# Design review: a minibinder against a PTS EIIB type-3 domain

The surface covered by the binder was mostly helical, with a few loop residues, and mixed aromatic side chains with several arginines. It belonged to a PTS EIIB type-3 domain-containing protein from Bacillota.

Target sequence: MIKILLCCGGGFSSSFVAERMKKEIQNLGMEDDVMIEFSPFSIAKNRFLEFDIVVCCPHLNIYVKQLVEKEDIPIPIYVLPPRMYGNMEIKEIYQDACDLIQMFQETHQNPVHFPHEDNVLRITRQCAYRHQ

Starting binder: GESSEEEERIELYEKIYSLIDEIIFLFFENEEKKKNEKYLDEYDRLWEMVLNSDSVEDLKRVYRLAQRFVKVLKA

In silico complex, binder last:
């Protein structure tokens, strides 16, 4: 089972999105594969070690960069492409999470990203990277 | 001053992000709308503009664009 910490800052809270994704996990029968919890980004660092990956909404892009420049963060942090954030399909996010956890174990680079996806604002895919 | 301008910038960011969440609810919950390339391009552009804007003037422009996009999606 993969444990995802979903973080967002500003606007309506990620709690709306997290509840939607929890319902989707149940509907797809994925309870044994993935679990998700929400935290505001400002306090999320206290819980990082409880999870396998942090998934951040796009508004956090610069704050994630600032964090990993100042601190050695022991788990991968993934900033979602804007269209993936809009869709919030847990199956697609789960597949990206699996791949990025593996990449982090090999590279120890944060924030994690796929090849040629250095600038999250230029990414237009709506699906997991492997489904391109 | 700088403190008052910073407070206005923070307020504008919060308003814009709230509108983006509303756009997501209106747009990505609609199966026909979420496949519309024009709407997808506008959504991408809105994210790029807000995350690359710093000045109060630019953020006010982004806010008005977000408001218009919400109107289009509700029509």
């Amino acid at each position: 089972m993969i444990k995802i910490l979903l973080c967002c800052g500003g606007g309506f809270s990620s709690s709306f999105v997290a509840e939607r994704m929890k319902k989707e996990i149940q509907n797809l029968g994925m309870e044994d594969d993935v679990m998700i919890e929400f935290s505001p980004f400002s306090i999320a660092k206290n819980r990082f070690l409880e999870f396998d990956i942090v998934v951040c909404c796009p508004h956090l892009n610069i704050y994630v960069k600032q964090l990993v420049e100042k601190e050695d963060i022991p788990i991968p942090i993934y900033v979602l492409p804007p269209r993936m954030y809009g869709n919030m399909e847990i199956k697609e996010i789960y597949q990206d999470a699996c791949d990025l956890i593996q990449m982090f174990q090999e590279t120890h680079q944060n924030p994690v990203h796929f090849p040629h996806e250095d600038n999250v604002l230029r990414i237009t895919r709506q699906c997991a990277y492997r489904h391109q | 001053g700088e403190s008052s301008e910073e407070e206005e910038r923070i307020e504008l960011y919060e308003k814009i992000y709230s509108l983006i969440d509303e756009i997501i609810f209106l747009f990505f919950e609609n199966e026909e709308k979420k496949k519309n390339e024009k709407y997808l391009d506008e959504y991408d552009r809105l994210w790029e503009m807000v995350l690359n804007s710093d000045s109060v003037e630019d953020l006010k422009r982004v806010y008005r664009l977000a408001q218009r996009f919400v109107k289009v999606l509700k029509a």

At the start, the binder's first helix lay against target F12, F16, R20, H59 and Y85 to N87, while its third helix reached P58, H59, P82, R83, Y85, L121, R122 and Q126. All structures were predicted, and effects on binding were computed from them, not measured. Each mutant was built on and compared with the working design, the best up to that point. Swaps always refer to binder residues.

## Around target R83, R122 and R20

The swap D44E was strongly disfavored by the calculation. In the binder's third helix, D44 had rested against target R83 and formed a salt bridge with it, whereas the mutant could not be placed reliably on the target. Glutamate keeps the charge but adds a methylene, so reach probably mattered here.

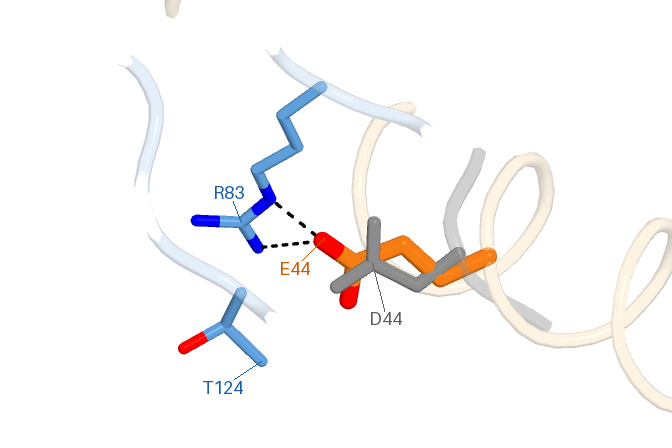
D44E beside target R83 and T124, with the old side chain gray, the new one orange and target residues blue. In every panel, a dashed line is a polar contact in that particular model; a bond that most other predictions lack is treated as absent in the text.

Pairing E37K with E48L was predicted to diminish binding sharply. Binder position 37 made no consistent contact in either form. Position 48 traded a salt bridge to target R122 for a graze of I123, and binder D41 lost its bridge to target R83. Removing two acids opposite a basic surface may have been the cost.

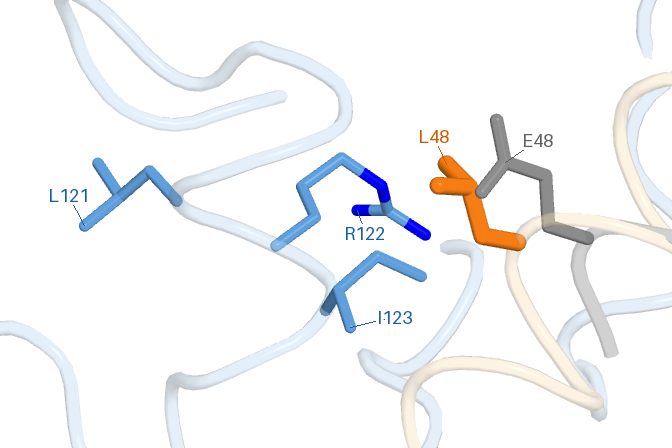
E48L with target L121, R122 and I123.

Computed binding held level with E29G and D41N, and neither was kept. Binder position 29 gave up its salt bridge to target R20, while position 41 replaced its bridge to target R83 with a hydrogen bond. Both charge pairs therefore seemed dispensable.

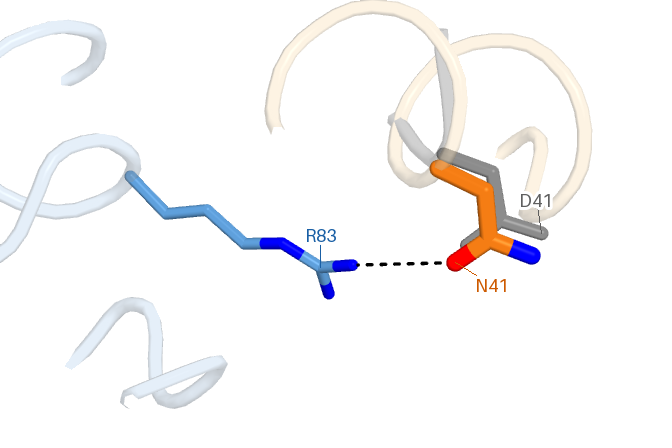
D41N next to target R83.

## The target stretch from P82 to N87 and its flanks

Together, F28M and L40F were predicted to boost binding, and this mutant became the working design. The pose shifted. Binder F28 had lain on target G86 and N87; the flexible M28 instead met V17 and R20, with a backbone hydrogen bond to the latter. Binder F40 kept leucine's contacts with target R83 and Q126 and also covered G86 and N87.

Elsewhere, binder D21 gained a hydrogen bond to target H59, and binder K34 one to the backbone of target N87. Binder E31 came near the like-charged target E89, binder D41 and Y43 lost contacts with target R83, and binder W47 left target Y85. This comparison could not divide the credit between the swaps.

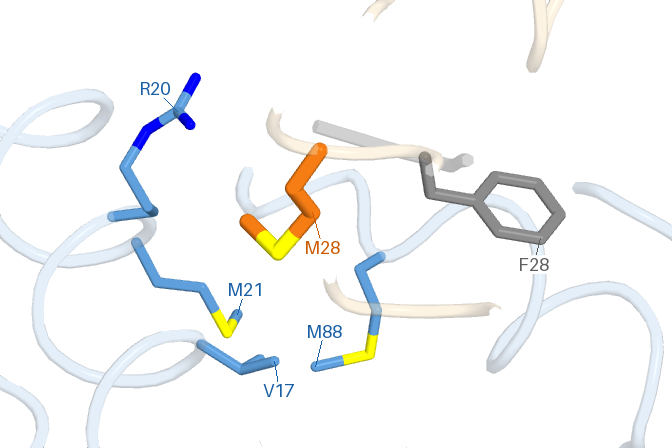
F28M among target V17, R20, M21 and M88, with the old binder laid onto the new pose.

Y43N was computed to be highly unfavorable. The binder's tyrosine had covered target P82 and G86 and hydrogen-bonded to both backbones; with asparagine, no dependable binding mode emerged. The shorter side chain presumably could neither span that distance nor replace the ring's surface.

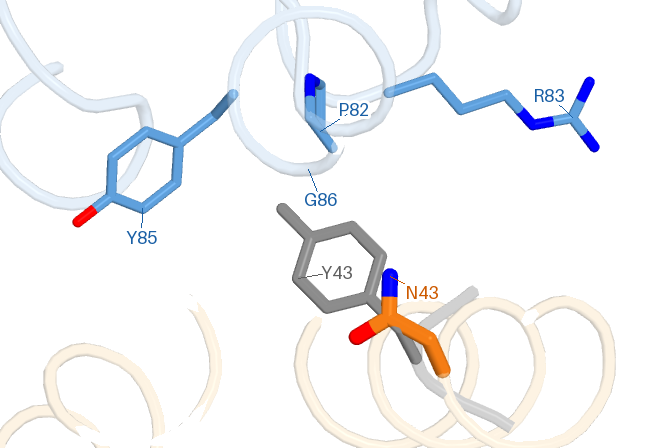
Y43N laid onto the earlier design's pose, with target P82, R83, Y85 and G86.

With E48Y and L51Q, computed binding went down. In this pose, binder position 48 had no lasting contact before or after. Binder L51 had leaned on target L121 and R122, whereas glutamine kept only L121, adding a hydrogen bond to its backbone. Binder N52 also lost its hydrogen bond to target R122, so a looser hold on that arginine was a plausible cause.

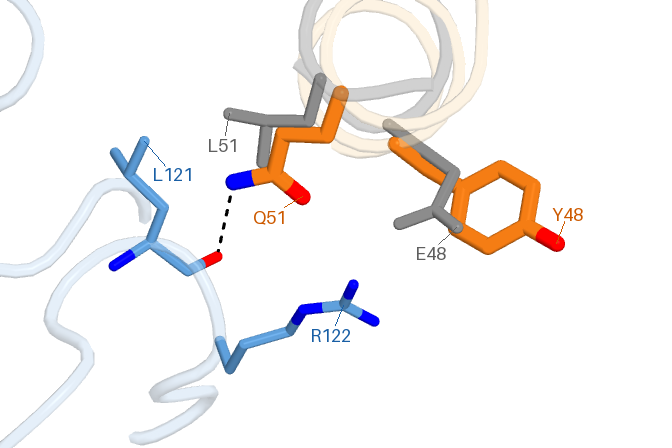
L51Q and E48Y with target L121 and R122.

The reversion M28F left predicted binding essentially unchanged, and M28 stayed. The pose shifted again, with position 28 leaving target V17 and R20 for R83, G86 and N87. Binder E37 and D41 gained salt bridges to target R83, while binder D21 lost its bond to target H59. With F40 present, the two arrangements appeared comparable.

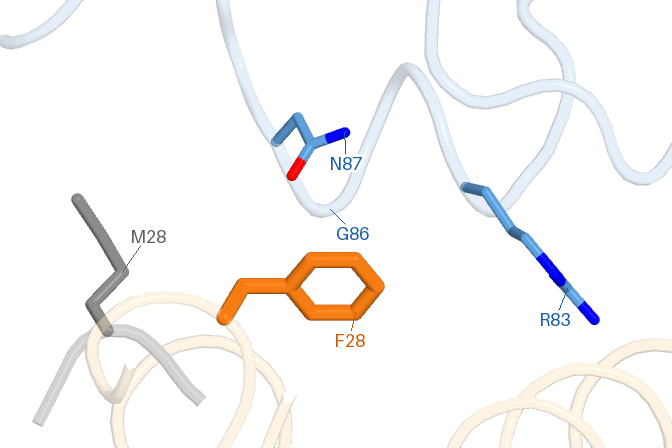
M28F near target R83, G86 and N87, with the old binder laid onto the new pose.

## Target H59, Y85 and the surrounding surface

The calculation heavily disfavored D21M. In the binder's first helix, D21 had hydrogen-bonded to target H59 and Y85. Methionine touched a broader patch, target C8, S13, S14, V17 and Y85, and binder I24 and W47 gained contacts too. The extra packing apparently could not make up for the lost polar bonds.

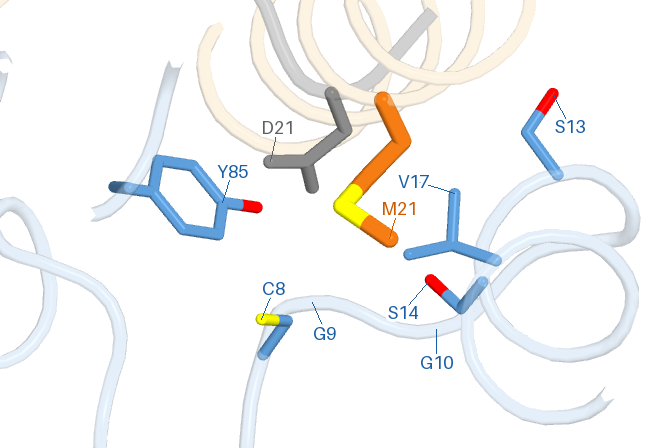
D21M among target C8, G9, G10, S13, S14, V17 and Y85.

The mutant carrying E22N and F25I was computed to be neutral and was set aside. Binder position 22 stayed out of the interface, and I25 met target S13 and F16 just as phenylalanine had. A branched hydrophobic side chain seemed sufficient there.

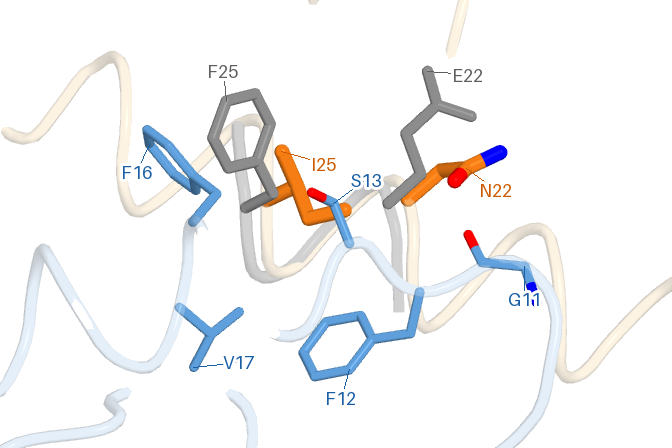
F25I and E22N with target G11, F12, S13, F16 and V17.

Computed binding fell steeply with D21N and D44Q. The binder's acids had engaged target H59 and Y85 from position 21 and target R83 from position 44; with both turned into amides, the prediction found no convincing placement. Lost charge was a likely factor, though position 44 also grew longer, and neither swap could be blamed alone.

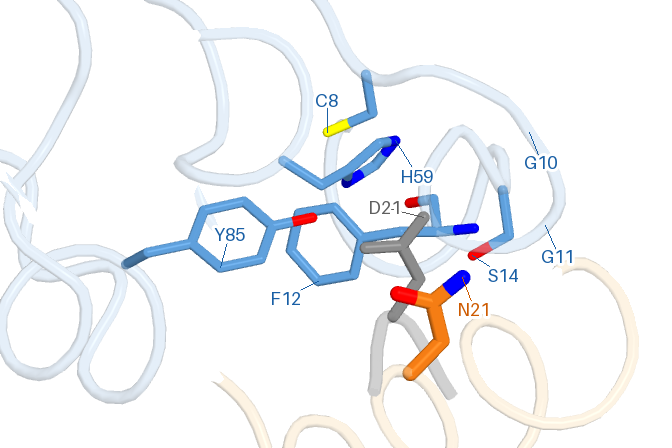
D21N with nearby target residues, including F12, S14, H59 and Y85.

F40H made no appreciable difference to the calculation and was not kept. Of the target residues under phenylalanine, R83, G86, N87 and Q126, histidine retained only N87. Binder K34 lost its bond to that residue's backbone, but binder E31 no longer sat close to target E89, which may have compensated.

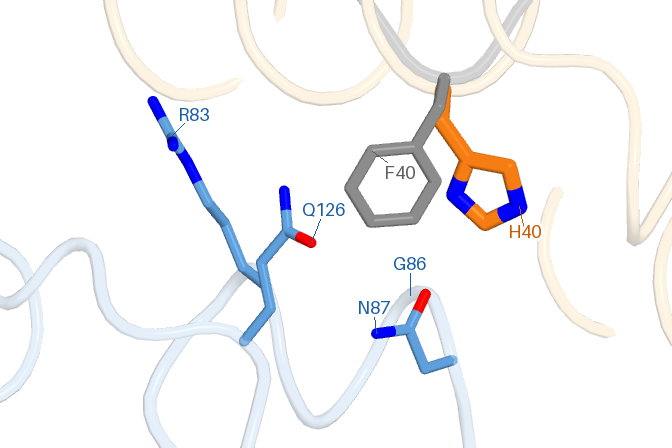
F40H with target R83, G86, N87 and Q126.

Predicted binding was about the same with E14Q, so the working design stood. Binder E14 had only brushed target Y63, and glutamine found no regular partner, as might be expected at the rim.

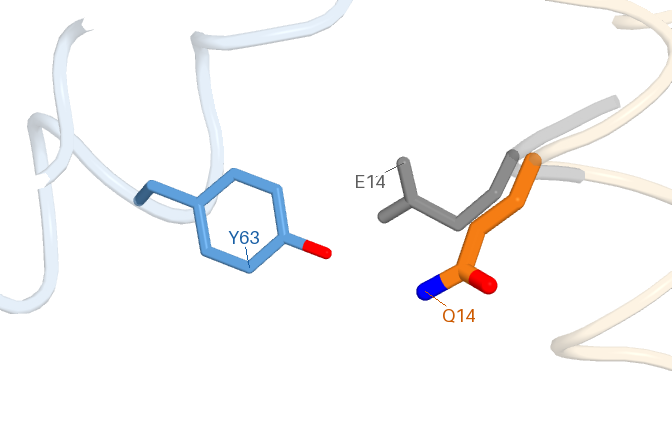
E14Q near target Y63.

I24V was favored by the calculation and entered the working design. The binder's isoleucine had contacted target Y85 and G86, while valine, one carbon smaller, kept only Y85. It may have fitted more easily against the target backbone, but the contacts alone did not explain the gain.

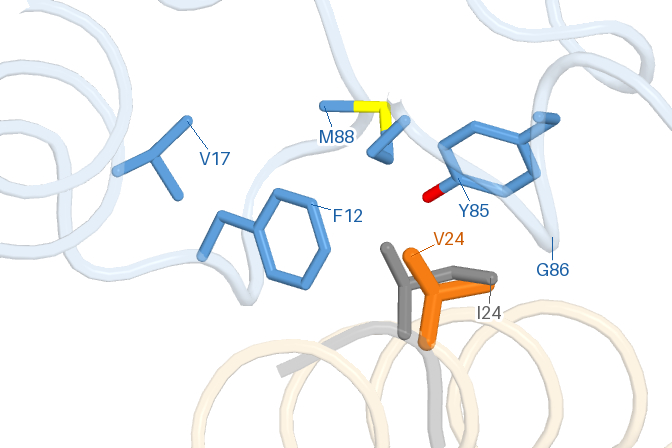
I24V among target F12, V17, Y85, G86 and M88.

Combining D21L with N52Y was predicted to diminish binding greatly. Binder L21 lay against target Y85 but could not reproduce aspartate's hydrogen bonds. Binder Y52 merely skimmed target R122, where asparagine had hydrogen-bonded, and binder L51 lost its hold on that arginine as well. Either site could have accounted for the drop.

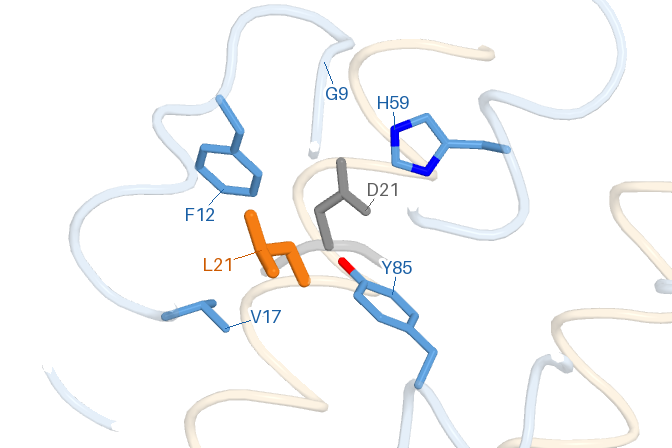
D21L with target G9, F12, V17, H59 and Y85.

The swaps Y17L and E31R were computed to be very unfavorable together. Binder position 17 still touched target H59, although binder D21 no longer nestled against that histidine. Binder R31 ended the like-charge approach to target E89 without forming a salt bridge. Losing the tyrosine ring may have unsettled the H59 site, but the visible changes were small for so large an effect.

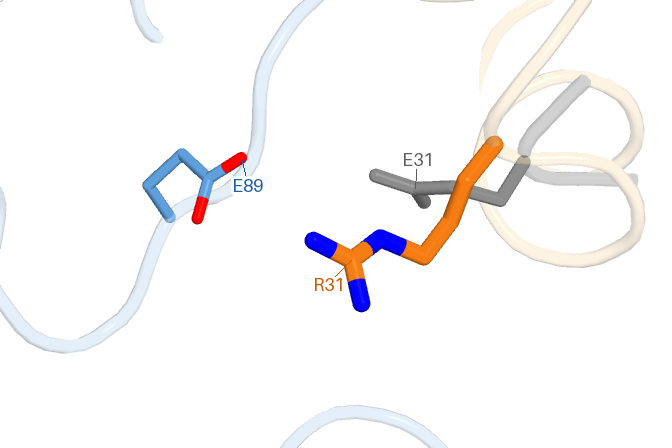
E31R beside target E89.

## Target F16, R20 and the patch around N87

Computed binding went down with F25W and M28E. Binder position 25 kept target F16 but exchanged S13 for F12. Binder E28 formed a salt bridge with target R20 while giving up methionine's contacts with V17 and M88, and binder K34 lost a bridge to target E89. The new charge pair perhaps did not repay the lost nonpolar contact, though tryptophan's bulk could also have contributed.

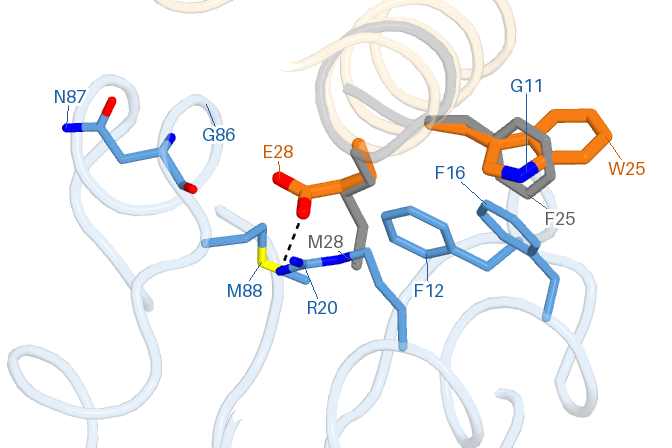
M28E and F25W with target residues including F12, F16, R20 and M88.

The calculation was indifferent to F40K, which was not adopted. Binder F40 had covered target R83, G86 and N87, whereas lysine made only glancing contact with N87 and Q126. An aromatic ring thus appeared optional.

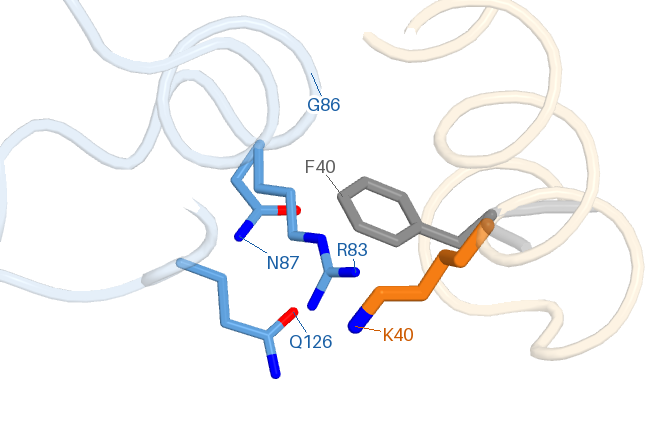
F40K with target R83, G86, N87 and Q126.

The reversion F40L was predicted to diminish binding. Leucine scarcely reached target N87, and binder E29 moved from target F16 to a salt bridge with R20. This suggested that L40F had contributed to the earlier gain. Lost packing was not a sufficient explanation, however, since histidine and lysine had also shed contacts without penalty.

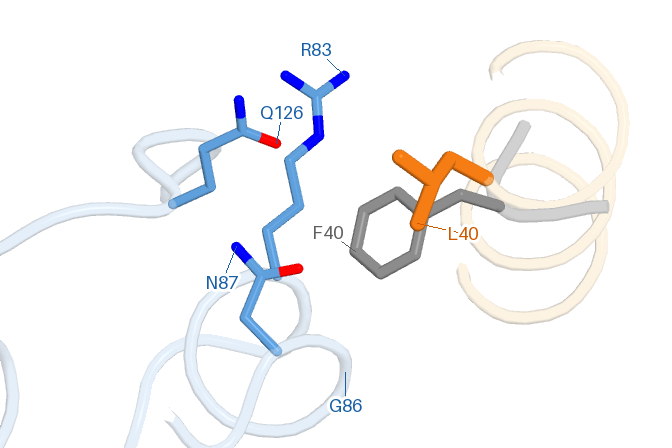
F40L with target R83, G86, N87 and Q126.

## The interface as a whole

The best design carried I24V, F28M and L40F. It was strongly favored over the starting binder by the calculation, and its interface was predicted with confidence.

Final binder: GESSEEEERIELYEKIYSLIDEIVFLFMENEEKKKNEKYFDEYDRLWEMVLNSDSVEDLKRVYRLAQRFVKVLKA

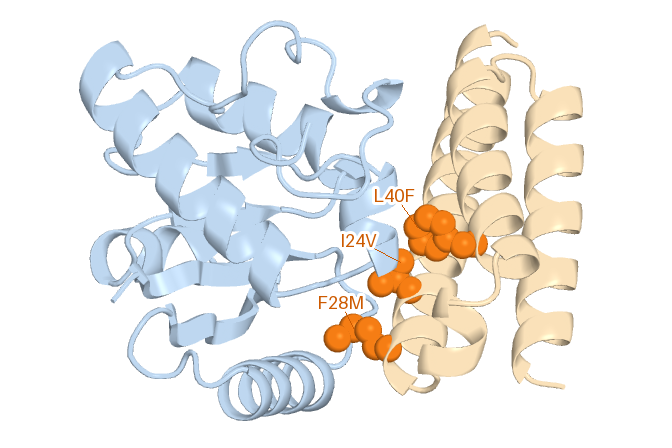
The final complex, with the target pale blue, the binder pale orange and the side chains of I24V, F28M and L40F as orange spheres.

The predictions favored two short acids on the binder: D21, hydrogen-bonded to target H59 and Y85, and D44, paired with target R83. Every mutant that altered either fared far worse, including the single swaps D21M and D44E. They also favored tyrosine over asparagine at binder position 43, against the backbone of target P82 and G86. Binder W47 covered target P58, H59 and P82 but was never varied.

Around these, the predictions favored a small hydrophobic valine at binder position 24 and accepted phenylalanine or isoleucine at 25, methionine or phenylalanine at 28, and phenylalanine, histidine or lysine at 40. Binder Y17 on target H59, and binder L51 and N52 beside target R122, looked worth keeping, though that evidence came from paired swaps. Binder positions 14, 22, 29 and 41 tolerated the changes tried.

The calculations argued against hydrophobic residues at binder position 21, a longer side chain at 44 and leucine at 40, and against assuming that an added contact would repay the loss of a well-placed polar bond.